The starting design was a 112-residue nanobody, modelled against a mostly helical patch of phosphoglucosamine mutase from Thermosulfurimonas dismutans. All structures and outcomes here are computed predictions, plausible but unverified by measurement.

Target sequence: MSVPQVLKNVKVKVKKPLDEIEGLSEKVRSIKEMLGDKGRILVRPSGTEPKYRVMVEGEDRGFIEELAEEVADFIKQRLC

Starting nanobody: EVQLVESGGGLVQAGGSLRLSCVASGITVEDAALAWYRQPPGNERDWVATIFVDLILYADSVKGRFTVSRDNAKNTLYLQMNSLEPEDTATYYCWDYARKIWGQGTLVTVSS

Computed backbone of the complex, before any changes:
């Protein structure tokens, strides 16, 4: 696979189900719509640790890095 | 039919400023996911900035110098470029993520 990928680990104080993080579902949906079939975004809680994983795939390395950081910061603002 | 038309390019000295415009038709800029890209001479097209509602992202190379904005009444996307460097010399394109459409481009030349 030649599509660039970025992975961010987001440490938080309190872990919540994804749908309980205010605004996250809408933000992820909007980003999925923007990426279309040219990229992917996946946000998942880490197993037992108070962390989330943010993964973004796409052709533009700089873009997907900034996009992943934006989503990571969004989560931090709500859970730290 | 969706069209994106860039303008505002030209010759500018290093340290100078320019504002580029991307006038859209067939879409509503306020609701659209749009980006600026640039293609330096002899190189591939590079991502510069993205705007989608309240999502605004910039490439590291332009942070603090470039600002993207829009005027919804004129259905226009802007790129304000300050502190221009010779490395910013490129043809600048706007891009519509949903329609996968490029504009024709506007040339920016930054002289030292």

Numbering runs sequentially along each chain, without an antibody scheme. The interface centred on the target's hydrophobic Met34 and Phe63. The binder's Ala33, Phe52 and Leu55 lay against the methionine, its Trp47, Thr50 and Leu57 met the phenylalanine, and its Tyr97 touched both. Binder Lys63 and Lys100 formed salt bridges with target Glu66 and Asp37, respectively. A script built each candidate from the best design so far, the incumbent.

## Candidate 1: Y97F+A98K

With Y97F+A98K on the binder, predicted affinity roughly matched that of the start. In CDR3, Phe97 covered target Met34 and Phe63 as tyrosine had, suggesting that the hydroxyl was dispensable. Neither residue at 98 made steady contact. The starting design remained the incumbent.

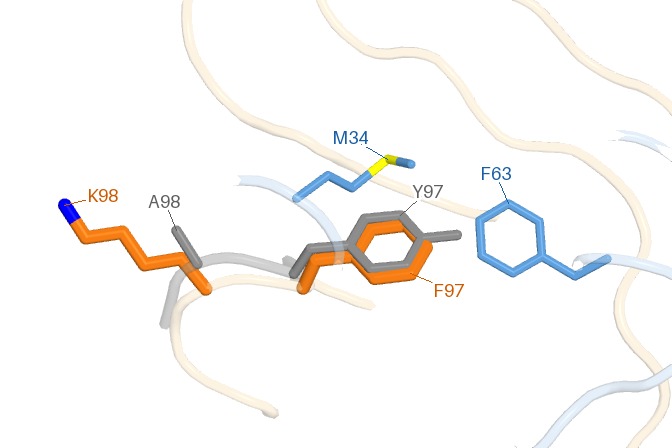
Y97F+A98K near target Met34 and Phe63, with old side chains gray, new ones orange and target residues blue. Throughout, dashed lines are the polar contacts of just the one model drawn; the text goes by what most predictions agree on, which may be fewer bonds.

## Candidate 2: T50M+Y97W

For T50M+Y97W, predicted affinity fell sharply, and the pair was dropped. Both mutations enlarged side chains touching target Phe63, one in CDR2 and one in CDR3. Crowding was plausible, but no reliable complex emerged to show it.

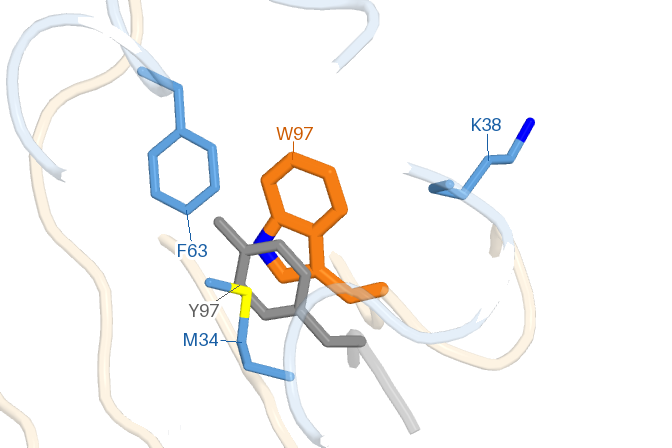
Y97W with target Met34, Lys38 and Phe63.

## Candidate 3: V53E+L55M

Once V53E+L55M was introduced, binding was expected to increase. In CDR2, Val53 had lacked a steady partner, whereas Glu53 hydrogen-bonded to target Ser30. The longer, flexible Met55 kept leucine's contacts with target Met34 and Glu70 and also reached Leu67. Either gain could have helped, and both mutations entered the incumbent.

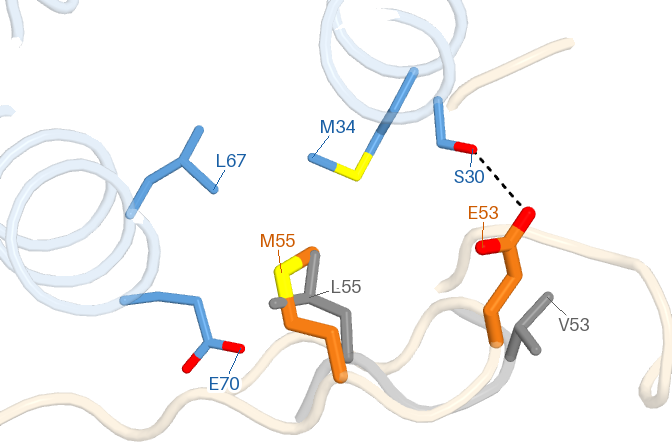
V53E+L55M with target Ser30, Met34, Leu67 and Glu70.

## Candidate 4: Y58F+Y97W

Relative to the incumbent, Y58F+Y97W seemed to leave modelled complex formation about the same. Trp97 added target Leu35 and Lys38 to tyrosine's contacts, but binder Glu53 lost its hydrogen bond, perhaps cancelling the gain. Position 58 in CDR2 still only grazed target Glu66. Neither mutation was kept.

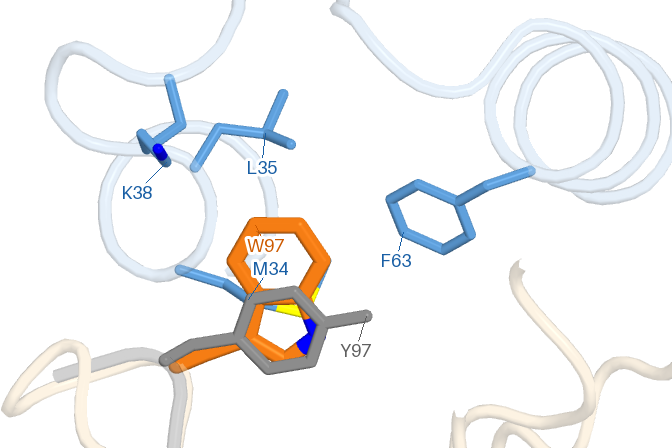
Y97W with target Met34, Leu35, Lys38 and Phe63.

## Candidate 5: Y58W+Y97H

Y58W+Y97H seemed to diminish predicted affinity and was set aside. Both positions kept their partners, though the smaller, more polar histidine may have suited target Met34 and Phe63 less well. Contacts shifted elsewhere: binder Glu53 gained a salt bridge to target Arg29, while binder Ala33 and Met55 lost target Met34 and Leu67, respectively.

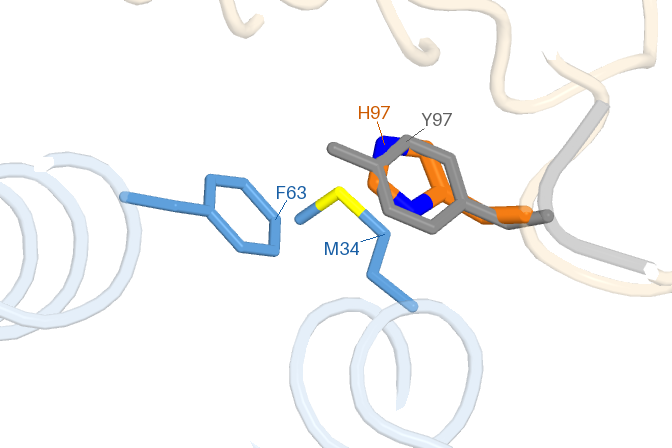
Y97H with target Met34 and Phe63.

## Candidate 6: T50I+Y97F

In T50I+Y97F, predicted recognition of the target was far poorer, and the incumbent stood. The binder could not be placed reliably. Since Y97F had been tolerated earlier, suspicion fell on Ile50, which traded threonine's hydroxyl for extra hydrocarbon beside target Phe63.

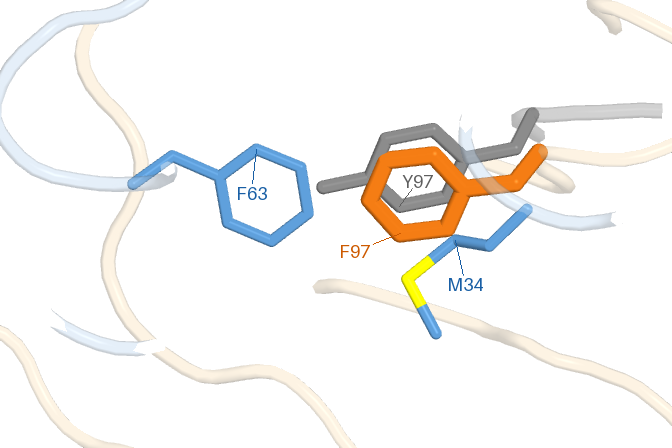
Y97F with target Met34 and Phe63.

## Candidate 7: F52L+K100N

With F52L+K100N on the binder, predicted affinity increased. In CDR2, Leu52 kept the ring's contacts with target Ser30 and Met34 and added Ile31, perhaps fitting the helix more closely. In CDR3, Asn100 only brushed target Lys38, where lysine had rested. Binder Trp95 now met that residue, while binder Met55 lost target Met34. Both mutations were carried forward, their separate effects unknown.

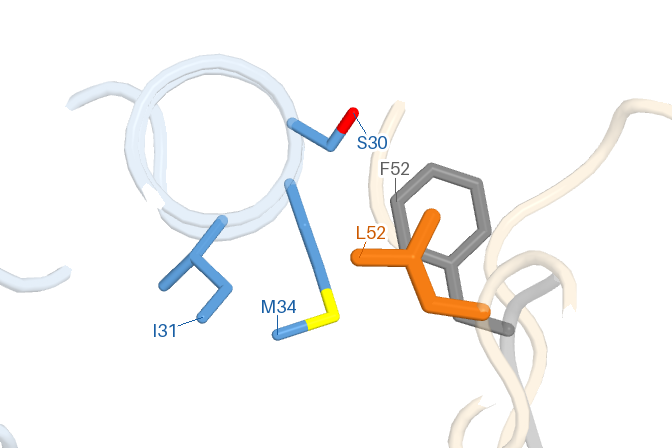
F52L with target Ser30, Ile31 and Met34.

## Candidate 8: M55D

For M55D, predicted affinity fell steeply, with no dependable binding geometry. Methionine had lain against target Leu67 and Glu70, so aspartate probably removed hydrophobic contact while bringing two negative charges together. Met55 stayed.

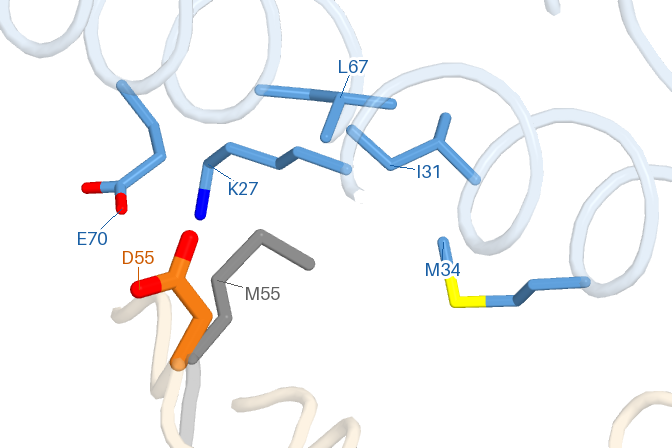
M55D laid onto the earlier design's pose, with target Lys27, Ile31, Met34, Leu67 and Glu70.

## Candidate 9: M55S+Y58R

Once M55S+Y58R was introduced, binding was expected to decrease greatly, and the pair was discarded. The binder's placement was uncertain, but serine probably lacked methionine's reach toward target Leu67. Any attraction between Arg58 and target Glu66, which tyrosine had skimmed, was not enough to rescue it.

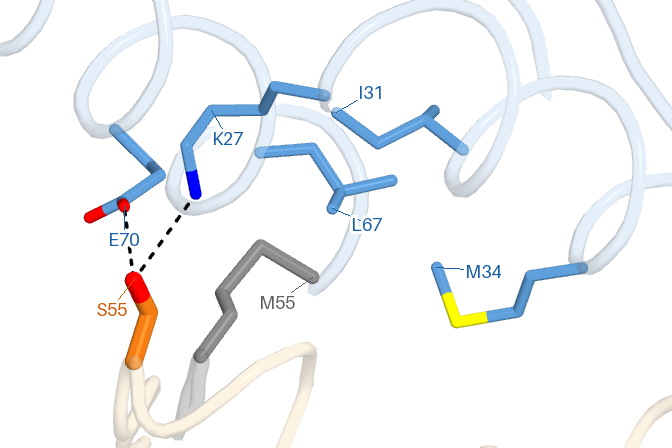
M55S with target Lys27, Ile31, Met34, Leu67 and Glu70.

## Candidate 10: Y97F

Relative to the incumbent, Y97F alone seemed to leave modelled complex formation essentially unaffected. The ring still covered target Met34 and Phe63, and a new backbone hydrogen bond to target Lys38 brought no clear benefit. Tyr97 was retained, although its hydroxyl apparently mattered little.

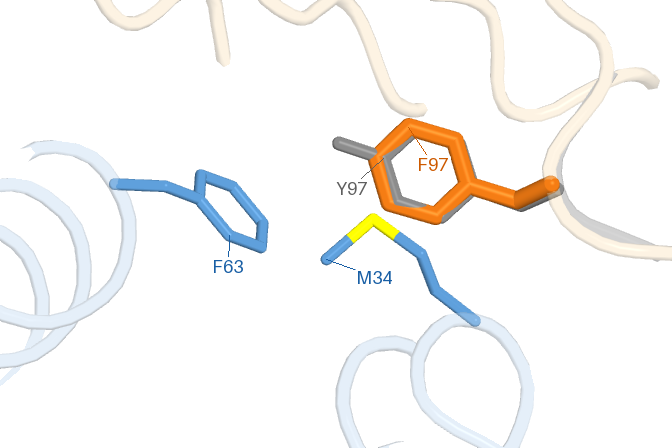
Y97F beside target Met34 and Phe63.

## Candidate 11: Y97A

Y97A seemed to diminish predicted affinity severely and was rejected. Alanine lost target Phe63 and scarcely reached Met34. As a lone mutation, it gave good reason to think that the ring's coverage of this hydrophobic pair supported the interface.

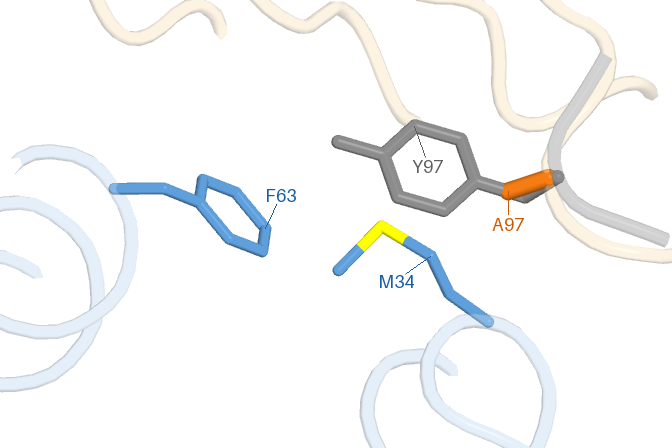
Y97A with target Met34 and Phe63.

## Candidate 12: Y58N+Y97K

In Y58N+Y97K, predicted recognition was much poorer, leaving the incumbent in place. No convincing complex formed in the model. Putting a charge where Tyr97 had covered target Met34 and Phe63 was the likelier cause, though losing the peripheral Tyr58 may have contributed.

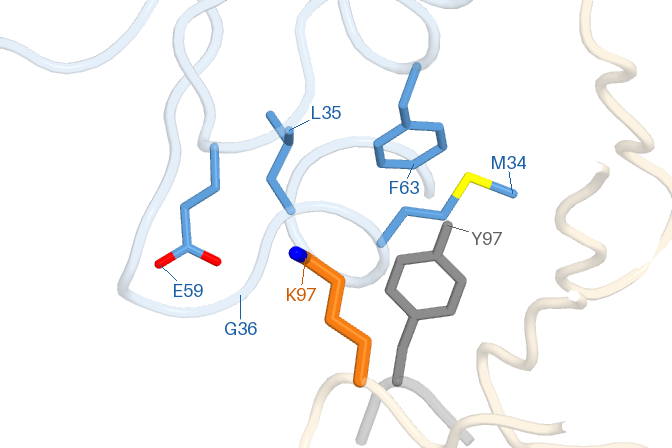
Y97K with target Met34, Leu35, Gly36, Glu59 and Phe63.

## Candidate 13: E53R+M55L

With E53R+M55L on the binder, predicted affinity decreased sharply, and neither mutation was kept. Arginine reversed the charge of the residue that had hydrogen-bonded to target Ser30, and leucine at 55 had earlier fallen short of target Leu67. Without a trustworthy structure, both explanations remained tentative.

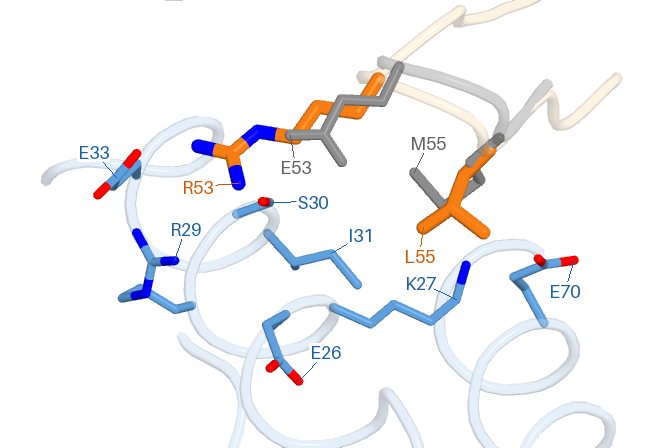
E53R+M55L laid onto the earlier design's pose, with target residues including Arg29, Ser30, Ile31 and Glu70.

## Candidate 14: N100Q

For N100Q, predicted affinity rose, and the candidate became the incumbent. Glutamine, one methylene longer, lightly touched target Asp37 as well as Lys38, while binder Trp95 lost its contact with that lysine. These small shifts did not explain the gain.

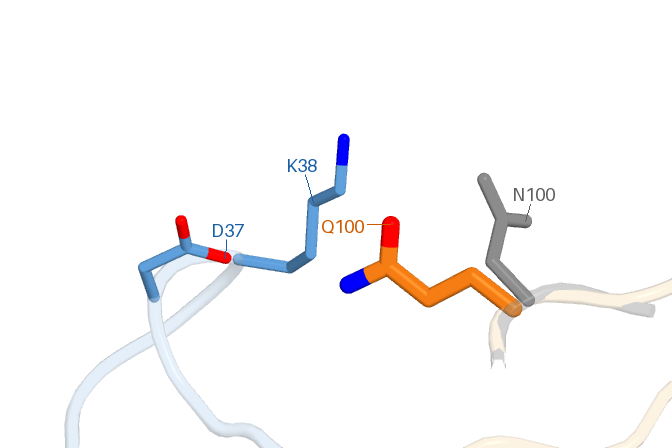
N100Q with target Asp37 and Lys38.

## Candidate 15: E53S+M55L

Once E53S+M55L was introduced, binding was expected to decrease. Ser53 lost the hydrogen bond to target Ser30, Leu55 kept target Glu70 but lost Leu67, and binder Leu57 slipped off target Glu70. The shorter side chains apparently lacked the reach, and the incumbent held.

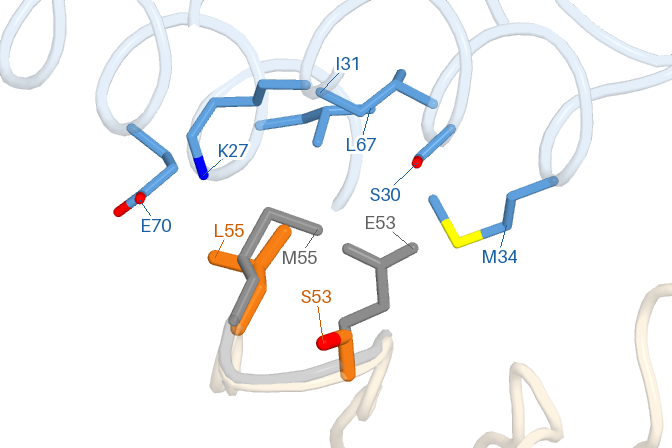
E53S+M55L with target residues including Ser30, Met34, Leu67 and Glu70.

## Candidate 16: T50F

Relative to the incumbent, T50F seemed to disfavor modelled complex formation. Phe50 touched target Met34 as well as Phe63, but binder Leu52 lost target Ile31 and Met34, and binder Glu53 lost its hydrogen bond. The ring may have wedged its neighbours away from the helix, so Thr50 stayed.

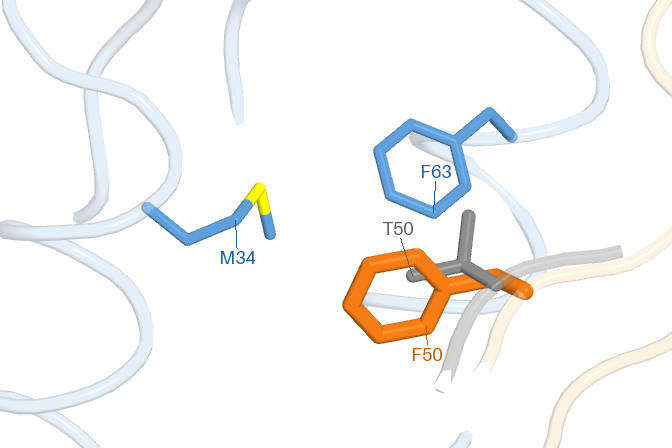
T50F with target Met34 and Phe63.

## Candidate 17: A33L+Y58H

A33L+Y58H seemed to diminish predicted affinity greatly and was dropped. Ala33 in CDR1 had sat against target Met34, perhaps leaving no room for leucine, whereas Tyr58 had hardly met the target. With the docking unresolved, neither mutation could be singled out.

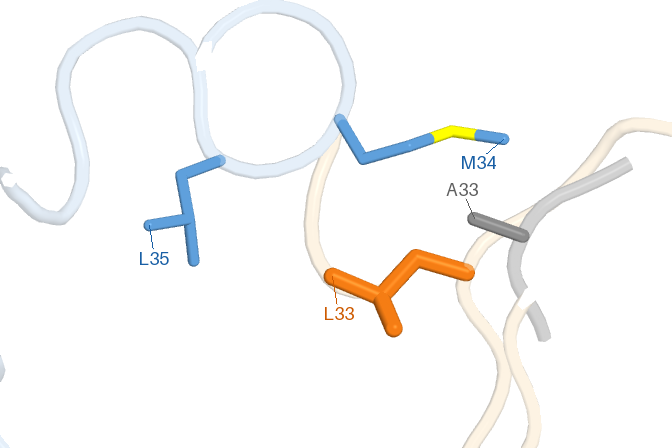
A33L with target Met34 and Leu35.

## What the predictions favored

The best design was candidate 14, carrying F52L+V53E+L55M+K100Q relative to the start. It was predicted to bind far better than the starting nanobody, through a confidently modelled interface.

Final nanobody: EVQLVESGGGLVQAGGSLRLSCVASGITVEDAALAWYRQPPGNERDWVATILEDMILYADSVKGRFTVSRDNAKNTLYLQMNSLEPEDTATYYCWDYARQIWGQGTLVTVSS

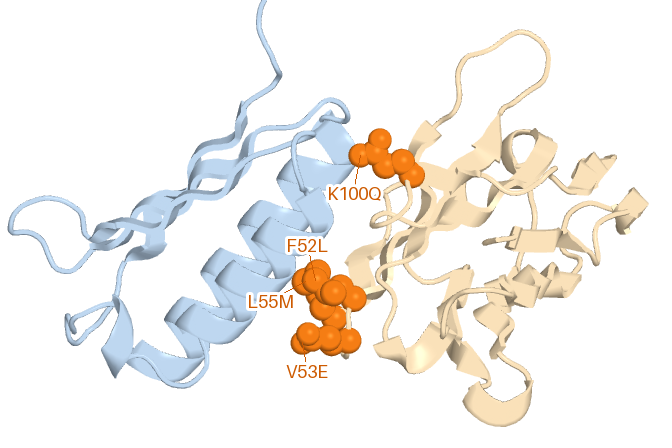
The final complex, with the target pale blue, the binder pale orange and side chains that differ from the start as orange spheres.

The predictions favored covering target Met34 and Phe63 with a largely nonpolar aromatic ring at binder position 97, alongside small residues at 33 and 50. Binder Trp47, Leu57 and Lys63 also carried the interface, though they were never varied.

In CDR2, the preferred combination was leucine at 52 against target Ile31 and Met34, glutamate at 53 hydrogen-bonding to target Ser30, and a long hydrophobic methionine at 55 reaching target Leu67. Each arrived in a double mutation, so individual credit was uncertain. At the binder's edge, glutamine beat asparagine at 100, and no candidate altered at 58 gained anything.

The changes to avoid, by these predictions, were removing the ring at 97, putting a short polar or acidic residue at 55, and adding bulk at 50 or, less certainly, at 33.